The target was 5-hydroxyisourate hydrolase from Bacillaceae: MALTTQVLDLTHGKPAENVLVELYMRHEQSFQRELINANYTNTEGLLEAPLLTEKQMMKADYEILFYIGDYFRKKNLELEEPVFLDIIPIRFGINDETSHYHVPLHVSTWGYQIYQEKLS

The starting binder was a nanobody, numbered here sequentially along its chain: QVQLVESGGGLVQAGDSLRLSCAASGRTVRNLLMAWFRQAPGKEREFVAAILGAVDKTYYADSVRGRFTISKDNAKNTVNLRMNSLKSEDTAIYYCAAAVNGYVLQPGQEDIYDYWGQGTQVTVSS

Predicted complex (target, then binder):
């Protein structure tokens, strides 16, 4: 049971390496968010460890930030500023901490697709 | 796959400053959660400080907040602990630790760290 993600670059047809991914827990009463994980994607567009491991899984509201604007800038694309998609925020909830949540992001400079994959 | 080597320990007097360094190999410190722990003789190992390399966020135990500063150096691939206003209670073996998981909700829990250095002795005499 874990929370995992992967970033796939649709513009170049390959995994997106070196994308900063941040995970926040949202606190309903304070309207604040608390950073609980951050790292960069590897050559497969994956994080070396899950955003939440089995021991770390918790029923809560979350937000993932994908820093894709910085990623595409480093690809030396001829992007106009401000970029159309800079940081993609995804707010979601976990209500079953015994489930595996895989949340891949398929992204281009002008669009993205995200969805939950259930493993079994 | 990650090796950690501490240096900079020694014997100092109360009130002095000391700088510890932890050299990492196998991964860049940008991609690691790095921490310092310490263990005095006959006591359990305790958390001192941590830095999340991806975003440079720092965390401190209450006993050292304001006196100790953790920082990273991407060029040297090191994490450093600057210890000011040392007290005899700071006498311990100081260990560098690292995790490939950037989880920081409870950065003082030892079981989140997968890699550990051999330690460096810091002795503070009064």
């Amino acid at each position: 049971m874990a929370l995992t993600t992967q970033v796939l670059d649709l513009t170049h047809g390959k995994p997106a390496e070196n994308v900063l991914v941040e995970l926040y827990m949202r606190h309903e009463q304070s309207f604040q968010r608390e950073l609980i994980n951050a790292n960069y994607t590897n050559t497969e567009g994956l994080l070396e460890a899950p955003l939440l491991t089995e021991k770390q899984m918790m029923k809560a509201d979350y937000e993932i930030l994908f820093y894709i604007g910085d990623y595409f800038r480093k690809k030396n694309l001829e992007l106009e500023e401000p970029v159309f998609l800079d940081i993609i925020p995804i707010r979601f909830g976990i209500n079953d901490e015994t489930s595996h949540y895989h949340v891949p992001l398929h992204v281009s400079t002008w669009g993205y697709q995200i969805y939950q994959e259930k493993l079994s | 796959q990650v090796q950690l080597v501490e240096s900079g320990g020694g014997l100092v007097q109360a009130g002095d400053s000391l700088r510890l360094s932890c050299a990492a190999s196998g991964r860049t410190v940008r991609n690691l959660l790095m921490a310092w722990f310490r263990q005095a003789p006959g006591k359990e190992r305790e958390f001192v400080a941590a830095i999340l390399g991806a975003v440079d966020k720092t965390y401190y135990a209450d006993s050292v907040r304001g006196r100790f500063t953790i920082s990273k150096d991407n060029a040297k691939n090191t994490v450093n602990l600057r210890m000011n206003s040392l007290k005899s209670e700071d006498t311990a073996i100081y260990y560098c630790a690292a995790a490939v998981n950037g989880y920081v909700l409870q950065p003082g829990q030892e079981d989140i760290y997968d890699y550990w250095g051999q330690g460096t002795q810091v002795t503070v005499s009064s």

Every structure and every effect on binding below was computed, not measured.

## Design 1: R27Q, R30H, Y103F

In CDR1, R27 formed a salt bridge with target E48, while R30 hydrogen-bonded to target N18 and lay against Y40. In CDR3, Y103 rested on target L52 and Q56. The combination of R27Q, R30H and Y103F was worth a look because it impaired predicted binding relative to the start, the first reference.

The salt bridge and the N18 bond disappeared, while F103 kept tyrosine's contacts, so the CDR1 edits were the likelier cause.

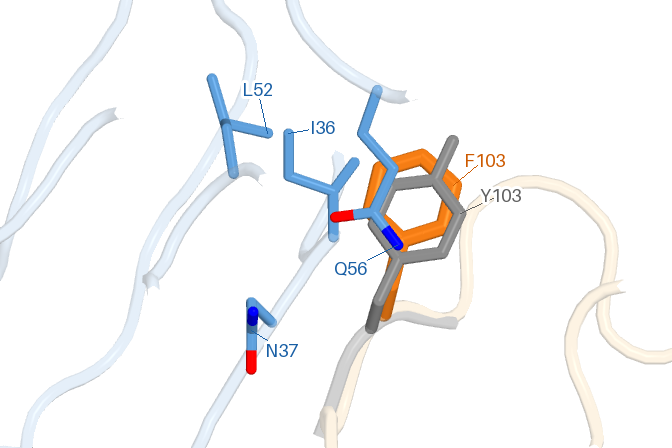
Y103F beside target I36, N37, L52 and Q56, with the old side chain gray, the new one orange and the target's residues blue. Here and below, any dashes link polar atoms that lie close in one sampled model; the text counts only contacts that most of the models share.

## Design 2: V100W

V100 in CDR3 made a backbone hydrogen bond to target N39. Predicted binding after V100W was worse than the reference's.

Tryptophan reached target A49 and P50, but the N39 bond went, as did binder G102's bond to target N37. Accommodating the large ring probably displaced the loop.

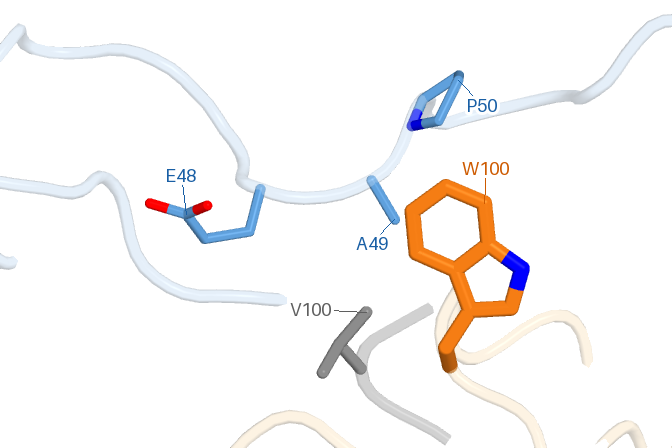
V100W beside target E48, A49 and P50.

## Design 3: A54T, G102T

A54 in CDR2 sat against target A38, N39 and Y40, and the backbone of G102 in CDR3 bonded to target N37. For A54T with G102T, the computed result was a large loss in binding against the reference.

The binder could not be placed reliably. Branched threonine may have crowded a snug site, though neither edit was tested alone.

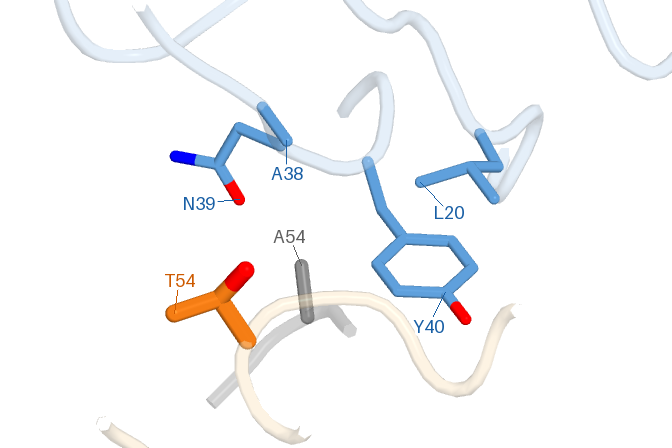
A54T beside target L20, A38, N39 and Y40.

## Design 4: Y103H

Y103H replaced the CDR3 tyrosine lying on target L52 and Q56. It was of interest because it weakened predicted binding.

Histidine touched target I36 and Q56 but no longer L52, and contacts shifted elsewhere. A smaller, more polar ring seemed a poorer match for that leucine.

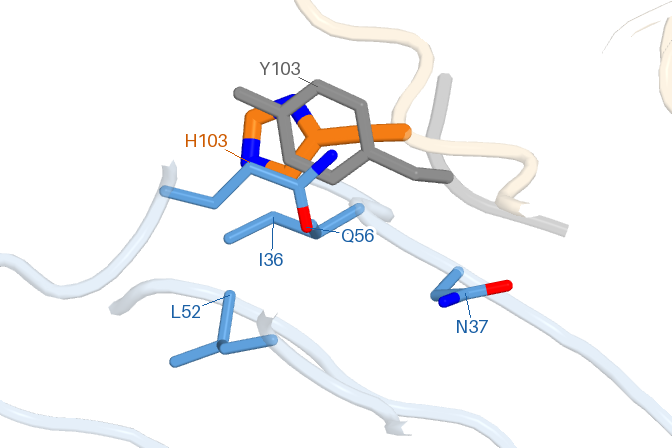
Y103H beside target I36, N37, L52 and Q56.

## Design 5: N31F

N31 in CDR1 made a backbone hydrogen bond to target N39. After N31F, modelled binding was far worse than the reference's.

Phenylalanine found no stable partner and the pose shifted: CDR2 lost contacts with target L20 and A38, while binder D111 paired with target K55. A hydrophobic ring probably did not suit this polar patch.

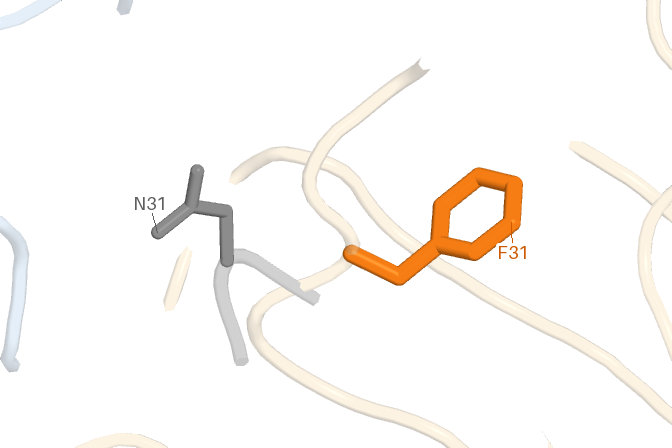
N31F, with the old binder laid onto the new pose.

## Design 6: Y59E, V100K, L105F

Y59 in CDR2 grazed target L35. In CDR3, V100 bonded to target N39, and L105 lay on target E34 and I36. With Y59E, V100K and L105F together, the prediction was a steep loss in binding relative to the reference.

No dependable pose emerged, so contacts could not explain the drop.

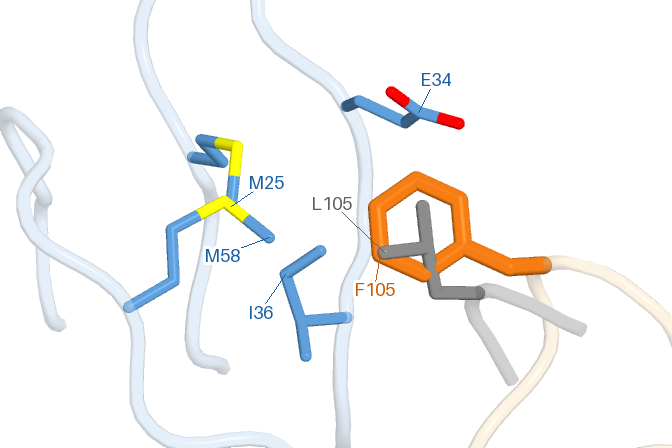
L105F beside target M25, E34, I36 and M58.

## Design 7: N101I

N101 in CDR3 hydrogen-bonded to target N37 and touched A49. N101I deserved attention because it sharply impaired predicted binding.

Isoleucine met target A49 and T53, but the N37 bond vanished along with binder V100's bond to target N39. A branched, nonpolar side chain likely fitted this stretch of the loop poorly.

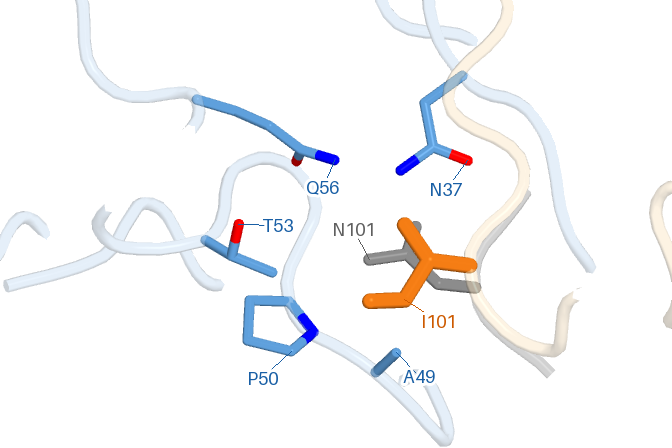
N101I beside target N37, A49, P50, T53 and Q56.

## Design 8: L52W, K57L, V100N

In CDR2, binder L52 touched target A38 and K57 brushed target L35, while CDR3's V100 bonded to target N39. Expected binding after L52W, K57L and V100N was far below the reference's.

The complex had no convincing arrangement. Tryptophan's bulk was one possible cause, but the three edits could not be separated.

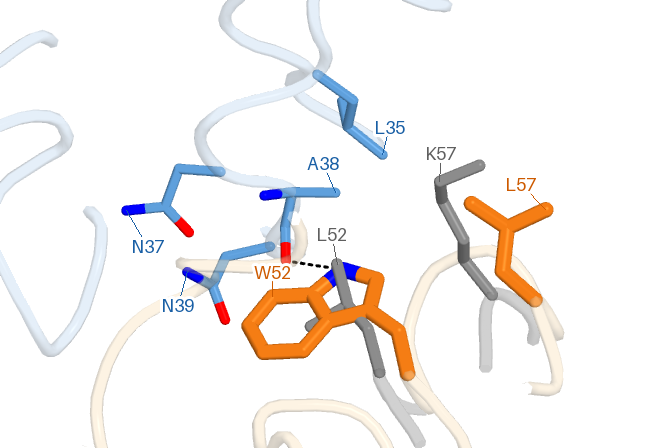
L52W and K57L beside target L35, N37, A38 and N39.

## Design 9: V55L, V100E, V104F

V55 in CDR2 nestled against target L20, E22 and A38. In CDR3, V100 bonded to target N39, and V104 lay along target L35 and I36, pairing backbones with the latter. For V55L, V100E and V104F, computed binding showed a large loss against the reference.

The pose was again uncertain. All three valines had become larger residues, so crowding was plausible but unproven.

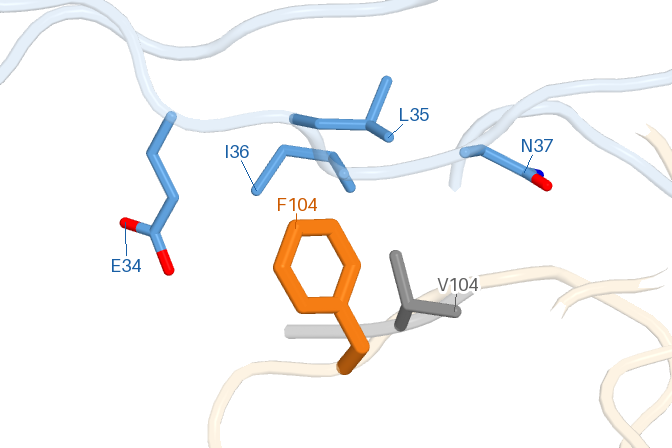
V104F beside target E34, L35, I36 and N37.

## Design 10: M34V, Y103F, L105R

M34 in CDR1 had no lasting target contact. In CDR3, Y103 met target L52 and Q56, and L105 met target E34 and I36. M34V, Y103F and L105R were worth a look because together they improved predicted binding, making this the new reference.

R105 formed a salt bridge with target E34 and lay against M25 and I36. F103 added target I36, while V34 still had no steady partner. Arginine's long stem and charged tip probably suited a greasy patch beside an acid, although no edit was isolated.

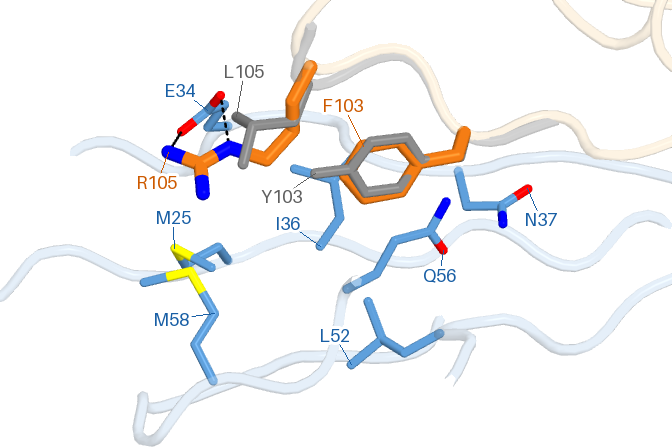
Y103F and L105R beside target M25, E34, I36, L52 and Q56.

## Design 11: N101W

N101W replaced the CDR3 asparagine that met target N37 and A49. Predicted binding afterward was far worse than the new reference's.

Tryptophan spread over target N37, A49, T53 and Q56 without the hydrogen bond, and binder R27 lost its salt bridge to target E48. The ring may have nudged the whole binder aside.

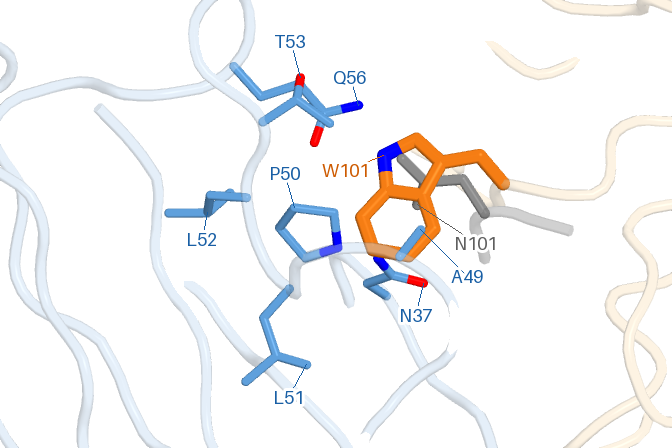
N101W beside target N37, A49, T53 and Q56.

## Design 12: N31R

N31 in CDR1 held target N39 through a backbone hydrogen bond. For N31R, the result was a predicted gain in binding over the reference, and the edit was carried forward.

Arginine kept that bond, lay against target Y40, and added hydrogen bonds to target N18 and the backbone of Y40 and T41. Unlike phenylalanine, it offered hydrogen-bond donors on a flexible arm, which likely suited this polar patch.

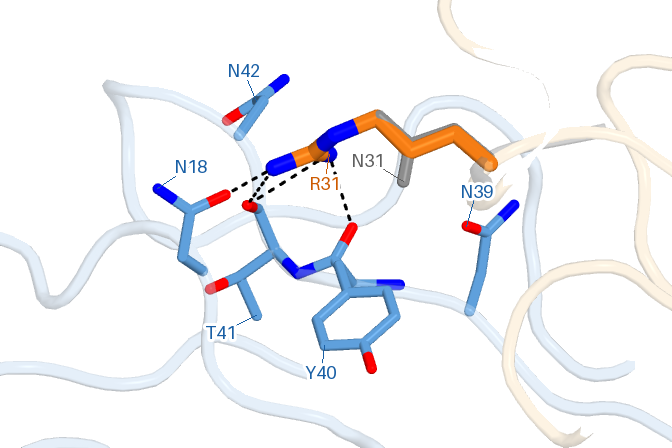
N31R beside target N18, N39, Y40, T41 and N42.

## Design 13: P107A, I112H

Neither P107 nor I112 in CDR3 consistently touched the target. P107A with I112H merited attention because the pair improved modelled binding, and both edits joined the reference.

A107 made no steady contact, and H112 only grazed target Q56. However, binder Q106 gained a hydrogen bond to Q56, and binder V100 traded its bond to target N39 for contact with E48. The benefit was probably indirect, through a change in loop shape.

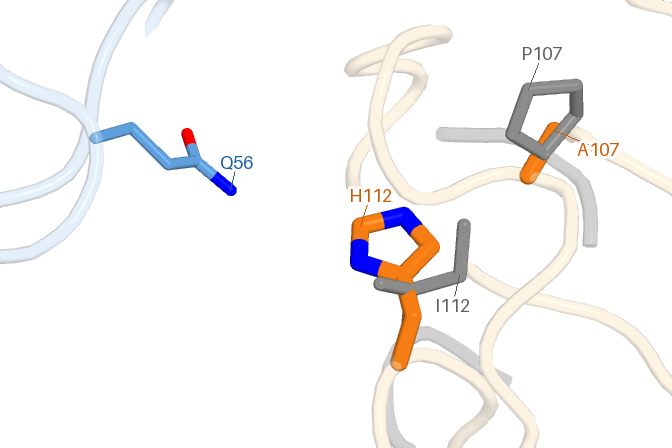
P107A and I112H, shown with target Q56.

## Design 14: G102N, F103Y

In CDR3, G102's backbone bonded to target N37, and F103 covered target I36, L52 and Q56. Predicted binding after G102N and F103Y was about on par with the reference, which stayed unchanged.

Tyrosine kept the ring's contacts. N102 bonded to the backbone of target A38, but binder N101 lost its bond to target N37 and CDR2 lost some packing. The gains and losses may have cancelled.

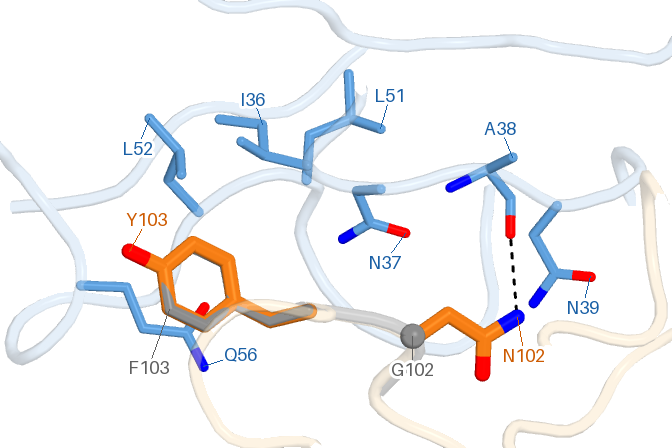
G102N and F103Y beside target I36, N37, A38, L52 and Q56.

## Design 15: R27I, R31G, R105A

In CDR1, R27 paired with target E48, and R31 bonded to target N18, N39, Y40 and T41. In CDR3, R105 paired with target E34. For R27I, R31G and R105A, the computed result was a loss in binding, so the reference stood.

I27 and A105 had no stable partners, and G31 kept only the backbone bond to target N39. Binder R30 regained its bond to target N18, apparently too little to offset the three missing arginines.

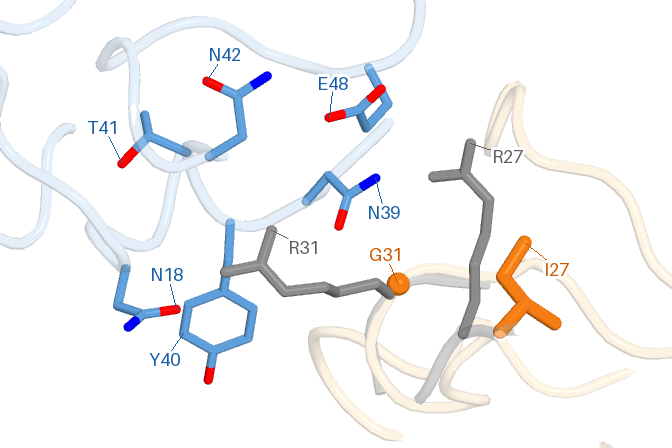
R27I and R31G beside target N18, N39, Y40, T41 and E48.

## What this target wants

Design 13 was the best overall. It carried N31R, M34V, Y103F, L105R, P107A and I112H, with a confidently modelled interface and far better predicted binding than the start.

Its sequence was: QVQLVESGGGLVQAGDSLRLSCAASGRTVRRLLVAWFRQAPGKEREFVAAILGAVDKTYYADSVRGRFTISKDNAKNTVNLRMNSLKSEDTAIYYCAAAVNGFVRQAGQEDHYDYWGQGTQVTVSS

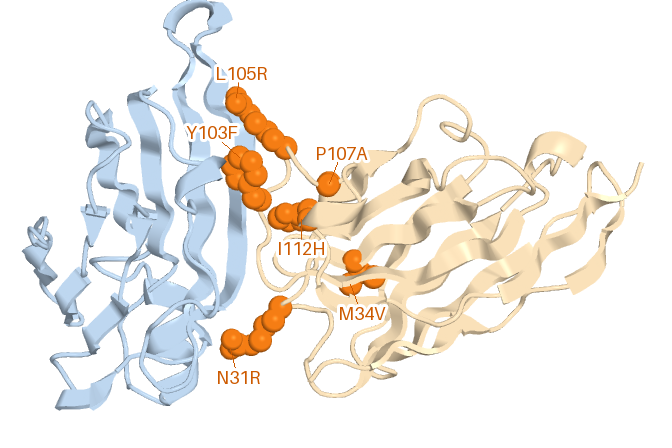
The final complex, with the target pale blue, the binder pale orange and side chains that differ from the start as orange spheres.

The predictions favor a binder that fits closely along target I36 to Y40. That means compact residues at binder positions 54, 55, 100 and 104, asparagine at 101, and phenylalanine or tyrosine at 103 against target I36 and L52. Around this core they favor arginines: at 27 and 105 to pair with target E48 and E34, and at 31 to bond with target N18 and the nearby backbone. N31R was the only gain traced to a single edit, and the evidence at 27, 54, 55, 104 and 105 came from combined edits.

They disfavor tryptophan at 100 or 101, isoleucine at 101, phenylalanine at 31, histidine at 103, and stripping away the arginines. Extra hydrophobic contact appears not to pay when it disturbs the surrounding fit.